A proline in a short helix of the target, a DUF1203 domain-containing protein from Burkholderiales, offers its nonpolar ring to a helical minibinder of 74 residues.

Target sequence: MDFRILGLDPAPFRPMFTMTDERLRELGALRVRIDSPRSAPDRITLDDAAPGETVLLLNHVHLEVESPYRGTHAIYVRENGGERFDRVNEVPSALRGRMLSVRAFDAAGMMVDADLVEGDRIEALIERLFAPPSVTYLQVHFARRGCYAARVERAAESSMTRS

Starting binder: GDDDDDDDEEEEKQEMKKNLLDFAEYLIDQFKEDGDEDNVKLVKERKEEIKNEDQSYDEFFKFHKFLLRMNAKR

The predicted pose of the binder on its target:
Amino acid sequence: MDFRILGLDPAPFRPMFTMTDERLRELGALRVRIDSPRSAPDRITLDDAAPGETVLLLNHVHLEVESPYRGTHAIYVRENGGERFDRVNEVPSALRGRMLSVRAFDAAGMMVDADLVEGDRIEALIERLFAPPSVTYLQVHFARRGCYAARVERAAESSMTRS
Amino acid sequence: GDDDDDDDEEEEKQEMKKNLLDFAEYLIDQFKEDGDEDNVKLVKERKEEIKNEDQSYDEFFKFHKFLLRMNAKR
């Protein structure tokens, strides 16, 4: 099956990058300077911020549902990391080399399956978790600290793929 | 001088305003996709208030909180 991995849209975060540190604290957010490689996976580009970059650390509602699985977690976002990750059948660099918790949800926002996988091997787990038609999307978390990473959807088949 | 300081402050306000209007447009598009015409209308009205009036940074901050609340409801 074809799958689509999505980073967050940058639009909700752009107003925050020009705020003072005081205004950011009022929103429960922090400006953080990154000093180590591979220490701050950005949720917009799904790539790691480089040492010397400044990013935001903020609480994000990653699962806004009426079920008991309603959830928030701290995420990093970088201002000038590039385009939002939105690719079919491509695994972003932030997920590779990391242990991931992949969680499957139905339309009611109930978690109906989950498993752990190394990010370099995520494709087979995505296929298995999407096998039941009731699963409408997946959410990926970094397993060590549990932080939300990315959304996974089934990719729509293109009419141009007929042969 | 004072003119230089005013230009810097005005430029920062215009950038904040642009970013807030872009966020509002993102939400309008999302609510349109969801078929939620009431929230399309609500966000459009608040967007036009910000677009057409000279606003303080406090009003921009209040508008951003409104947009974040609307985004969380999706």

The proline is the target's Pro15. With Ala11, Pro12, Met16, Met19 and Leu27 it forms a hydrophobic patch bordered by Asp9, Arg14, Thr18, Arg23 and Glu26, which the binder meets with its first and third helices. All structures and outcomes here are predictions, with no affinity measurements behind them. Each design makes one replacement in the incumbent, the best binder so far, and is compared with it.

## Design 1: position 61

The binder's Phe61, in the third helix, rests on the target's Met19, Arg23, Glu26 and Leu27. Phe61→Tyr is predicted to be tolerated. The tyrosine keeps Arg23 and hydrogen-bonds to Glu26 but leaves Met19 and Leu27, so the polar gain may offset lost packing. Phenylalanine stays.

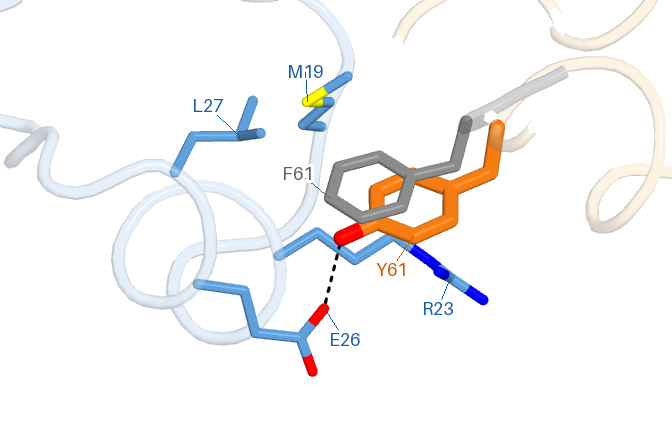
Phe61→Tyr beside Met19, Arg23, Glu26 and Leu27, with the old side chain gray, the new one orange and target residues blue. Throughout, dashed lines are the polar contacts of just the one model drawn; only those that persist from model to model count as bonds in the text.

## Design 2: position 16

Met16→Leu alters a first-helix residue that touches the target's Pro15 and Met19. The replacement is computed to be favorable, and this design becomes the incumbent. Leucine touches only Pro15, so added contact cannot explain the gain; a less flexible side chain well suited to a helix may contribute.

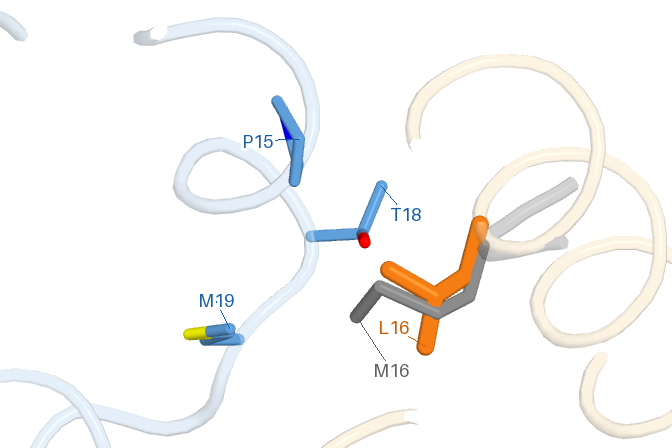
Met16→Leu near the target's Pro15, Thr18 and Met19.

## Design 3: position 72

Near the end of the third helix, Ala72 grazes the target's loop residue Glu64. Ala72→Lys is predicted to be neutral and is set aside. The lysine only brushes the target's Arg70 and finds no acidic partner.

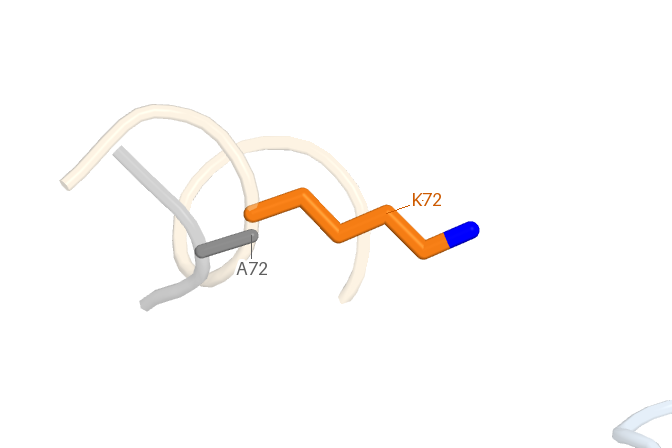
Ala72→Lys, with no target residue near enough to draw.

## Design 4: position 20

Leu20→Tyr enlarges a first-helix side chain lying against the target's Pro15. The larger residue is predicted to be tolerated, without displacing the incumbent. It still meets Pro15, but its neighbors shift. The binder's Asn19 and Tyr26 gain hydrogen bonds to Thr18 and Asp9, and its His64 reaches Leu27. Meanwhile Leu16 and His64 leave Pro15, and Asn19 stops packing on Arg14. These changes plausibly cancel.

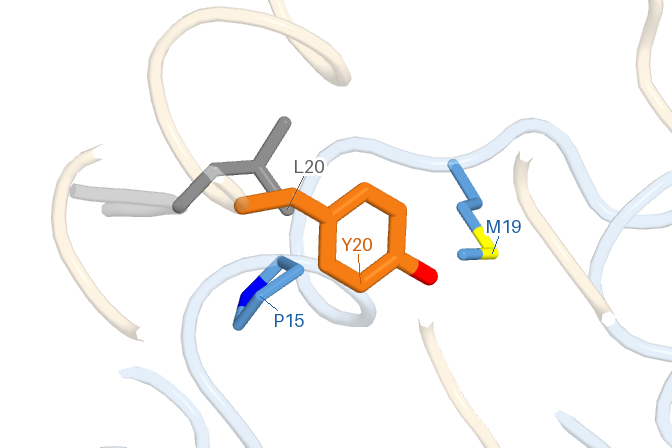
Leu20→Tyr beside the target's Pro15 and Met19.

## Design 5: position 22

In the first helix, Asp22 makes glancing contact with the target's Ala11. Asp22→Ile is computed to be neutral. Isoleucine does settle against Ala11, but covering a methyl group at the rim probably offers little. Aspartate is retained.

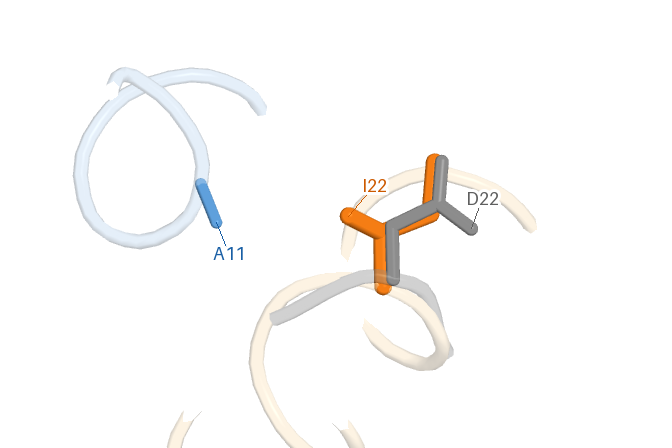
Asp22→Ile next to the target's Ala11.

## Design 6: position 23

Phe23→Arg replaces a first-helix ring that covers the target's Ala11, Pro12 and Pro15. This is predicted to be severely damaging and is rejected. No reliable binding arrangement emerges, so new contacts cannot be assigned. A flexible, charged side chain is presumably a poor substitute on so nonpolar a surface.

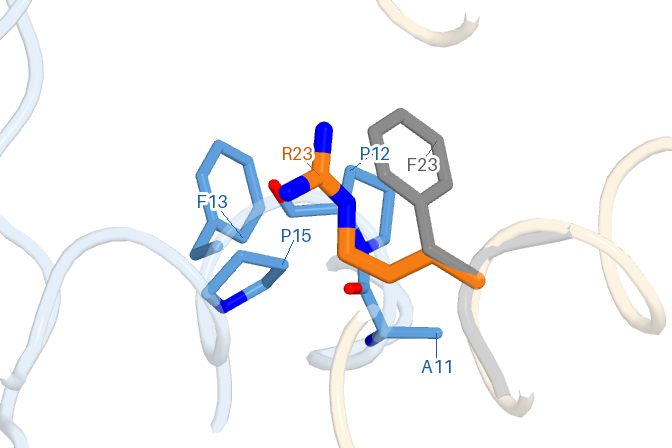
Phe23→Arg, with the variant overlaid on the earlier pose, near the target's Ala11, Pro12, Phe13 and Pro15.

## Design 7: position 64

In the incumbent, His64 of the third helix lies against the target's Pro15 and Met19. His64→Tyr is computed to be strongly favorable and is carried forward. Tyrosine keeps both contacts, extends to the target's Met16 and Leu27, and hydrogen-bonds to the Pro12 backbone. Histidine made such a bond in the starting model, so the advantage probably lies in pairing it with fuller hydrophobic packing.

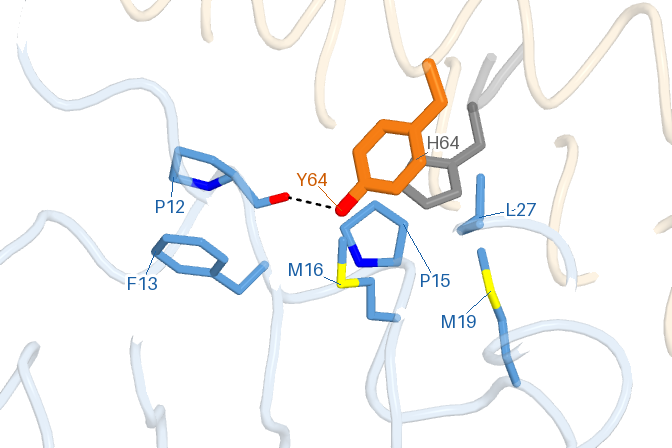
His64→Tyr among the target's Pro12, Phe13, Pro15, Met16, Met19 and Leu27.

## Design 8: position 71

Asn71, late in the third helix, scarcely reaches the target's Pro12. Asn71→Leu is predicted to be advantageous, giving a new incumbent. Leucine sits against the proline ring, likely a better partner for it than a polar amide. Elsewhere, the binder's Tyr26 packs on Pro12, Asn19 hydrogen-bonds to the Arg14 backbone, and Asp58 forms a salt bridge with Arg23, so the benefit may be partly indirect.

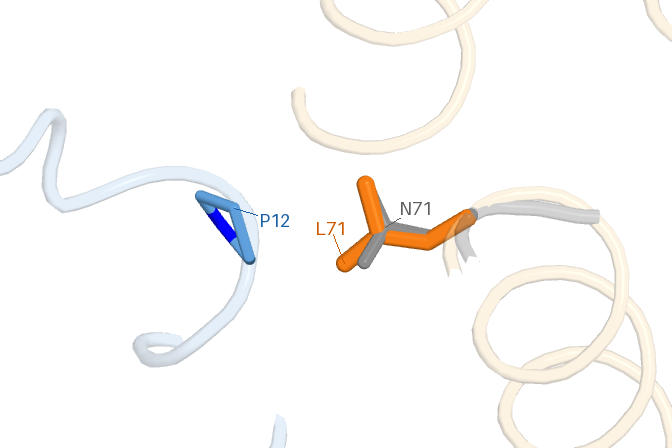
Asn71→Leu at the target's Pro12, with the old binder overlaid on the new pose.

## Design 9: position 16

Leu16→Phe puts a ring where leucine contacts the target's Pro15. It is predicted to be tolerated, and leucine stays. Phenylalanine adds Met19, and the backbone of the binder's Ala72 gains a hydrogen bond to Arg70. As with methionine here, reaching Met19 brings no evident benefit.

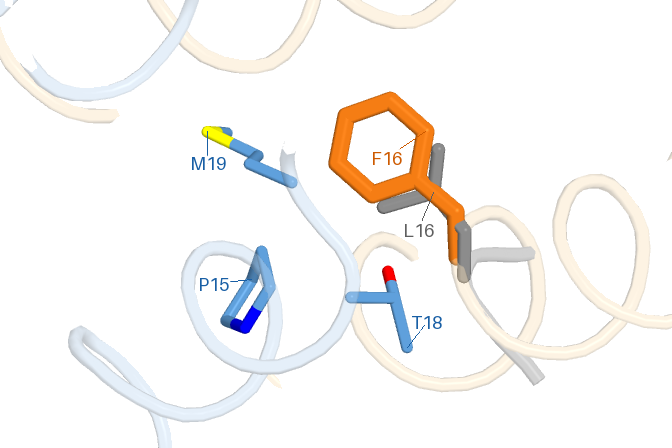
Leu16→Phe near the target's Pro15, Thr18 and Met19.

## Design 10: position 19

The binder's Asn19, in the first helix, lies against the target's Arg14 and Pro15 and hydrogen-bonds to the Arg14 backbone. Asn19→Glu is computed to be unfavorable and is dropped. Glutamate keeps the packing but forms neither that bond nor a salt bridge. The cost may come from holding an unpaired charge against the proline.

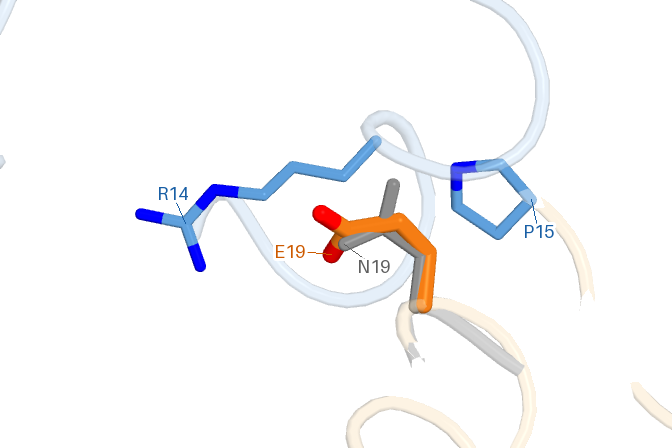
Asn19→Glu beside the target's Arg14 and Pro15.

## Design 11: position 12

Glu12→Arg reverses the charge of a first-helix residue that skims the target's Thr18. The reversal is predicted to be neutral and is not adopted. Arginine makes equally faint contact, suggesting that either charge stays largely in solvent.

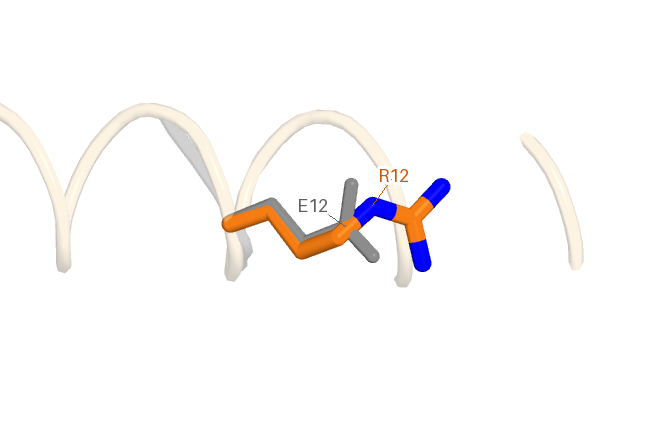
Glu12→Arg, with no target residue close enough to show.

## Design 12: position 19

Asn19→Leu removes the amide that bonds to the target's Arg14 backbone and rests on Arg14 and Pro15. The replacement is predicted to be tolerated, though asparagine remains. Leucine preserves the packing without the bond, while the binder's Ala72 backbone picks up a hydrogen bond to Arg70. Asparagine's bond thus appears dispensable, which points to charge as glutamate's problem.

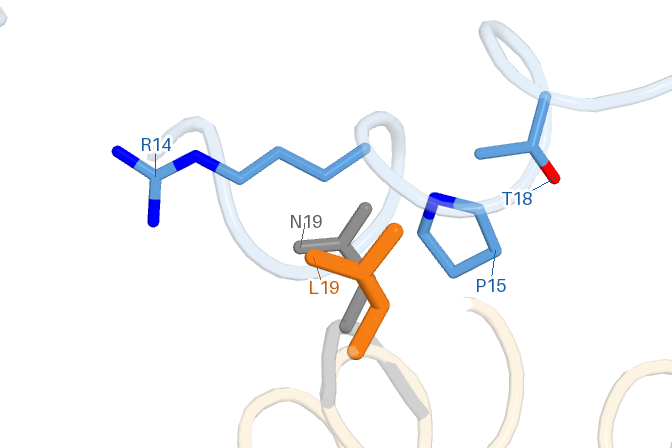
Asn19→Leu near the target's Arg14, Pro15 and Thr18.

## Design 13: position 64

The binder's Tyr64 bonds to the target's Pro12 backbone and contacts Pro15, Met16, Met19 and Leu27. Tyr64→Trp is computed to be highly unfavorable, and tyrosine is kept. The variant yields no trustworthy pose. Tryptophan's broader double ring may not fit, and it lacks the hydroxyl at tyrosine's tip.

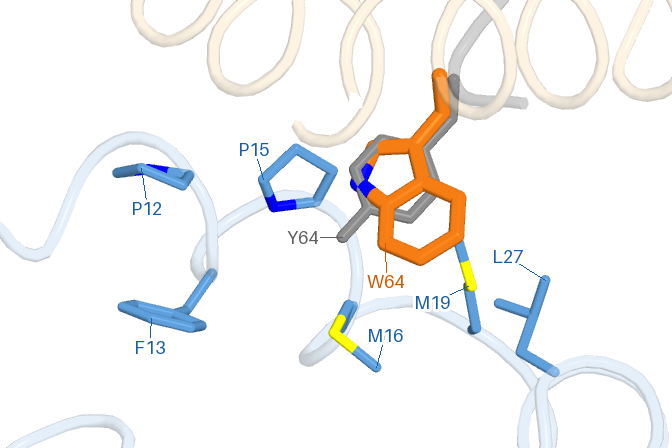
Tyr64→Trp amid the target's Pro12, Phe13, Pro15, Met16, Met19 and Leu27.

## Design 14: position 33

Glu33→Lys changes a first-helix residue with no lasting hold on the target. The effect is computed to be neutral, leaving the incumbent in place. Lysine also makes no persistent contact, so charge here probably matters little.

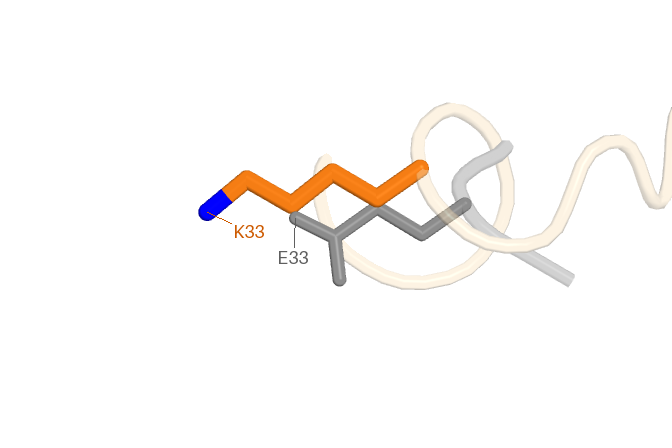
Glu33→Lys, too far from the target for any of its residues to be drawn.

## Design 15: position 61

Phe61→Asn shrinks the side chain spanning the target's Met19, Arg23, Glu26 and Leu27. The replacement is predicted to be very damaging and is discarded. Asparagine only grazes Glu26 and Leu27. Since tyrosine is accepted here, the loss of a large ring is a likelier cause than polarity alone.

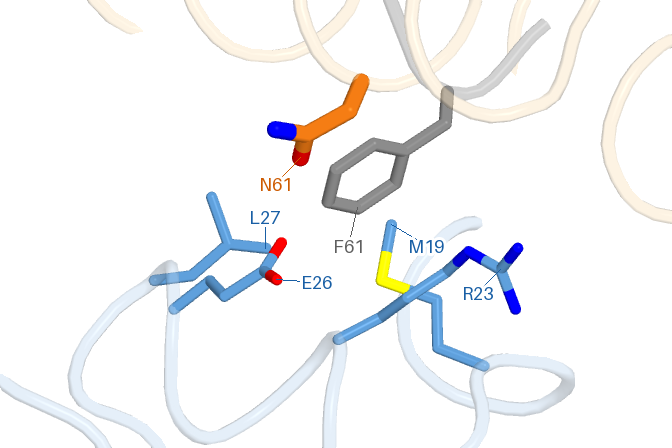
Phe61→Asn facing the target's Met19, Arg23, Glu26 and Leu27.

## Design 16: position 23

Phe23→Tyr adds a hydroxyl to the ring over the target's Ala11, Pro12 and Pro15. This is computed to be unfavorable, though less so than arginine, and phenylalanine stays. The same residues remain in contact, so lost packing does not explain it. The hydroxyl may be shielded from water without finding a bonding partner.

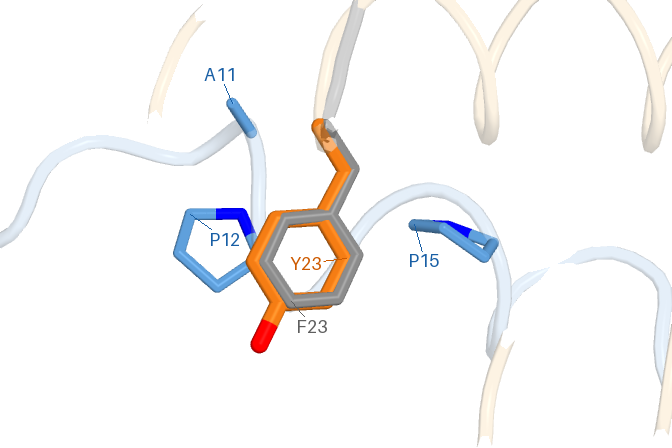
Phe23→Tyr over the target's Ala11, Pro12 and Pro15.

## Design 17: position 68

Leu68, in the third helix, lightly touches the target's Leu27. Leu68→Val is predicted to be tolerated but is not retained. The shorter valine loses that touch, which apparently contributes little.

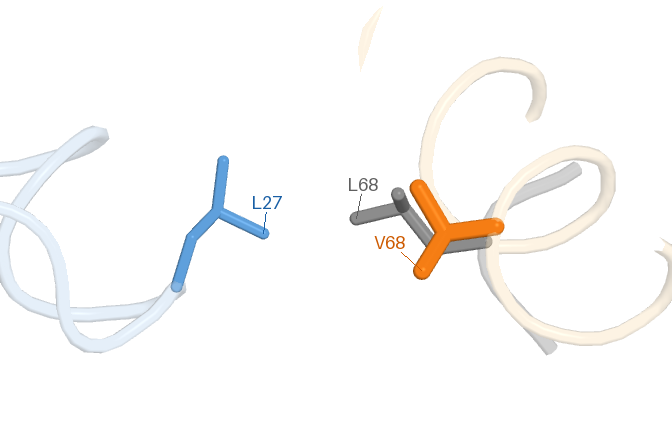
Leu68→Val near the target's Leu27.

## Design 18: position 12

Glu12→Met substitutes a nonpolar chain for the acid that brushes the target's Thr18. The outcome is computed to be neutral, and the incumbent stands. Methionine does lie against Thr18, but this peripheral contact is probably too exposed to matter.

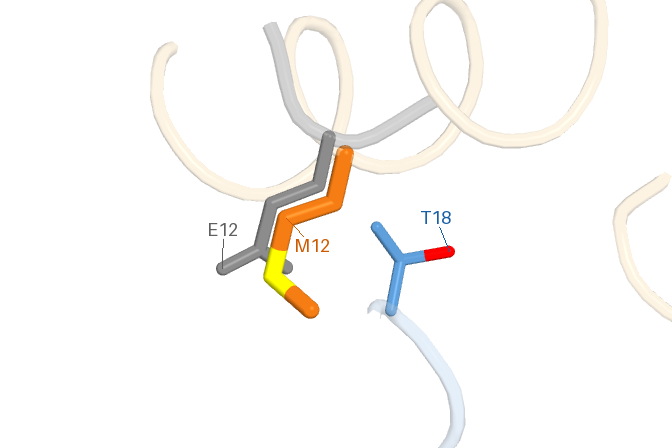
Glu12→Met beside the target's Thr18.

## The resulting binder

The best binder is design 8, which combines Met16→Leu, His64→Tyr and Asn71→Leu. Its interface is modelled with confidence, and it is predicted to be strongly advantageous relative to the start.

Final binder: GDDDDDDDEEEEKQELKKNLLDFAEYLIDQFKEDGDEDNVKLVKERKEEIKNEDQSYDEFFKFYKFLLRMLAKR

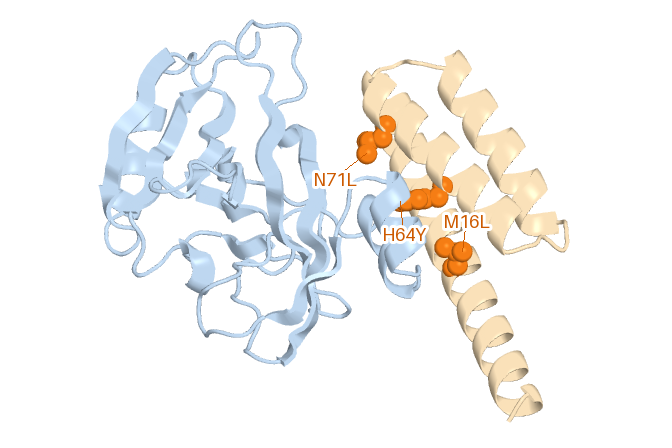
The final complex, with the target pale blue, the binder pale orange and the side chains that differ from the start as orange spheres.

## What the target asks of a binder

The predictions favor aromatic side chains at binder positions 23, 61 and 64. Position 23 prefers phenylalanine over the target's Ala11, Pro12 and Pro15. Position 61 takes phenylalanine or tyrosine beside Arg23 and Glu26. Position 64 prefers tyrosine, which spans the hydrophobic patch and bonds to the Pro12 backbone.

Around these, the predictions favor leucine at 71 against Pro12, leucine or phenylalanine at 16 against Pro15, and uncharged asparagine or leucine at 19. The binder's Glu15, Tyr26, Asp58 and Lys65 also contact the target, but their importance is untested. The replacements tried at 12, 20, 22, 33, 68 and 72 make little computed difference. Those to avoid, on the same predicted evidence, are arginine or tyrosine at 23, glutamate at 19, a small polar residue such as asparagine at 61, and the bulkier tryptophan at 64.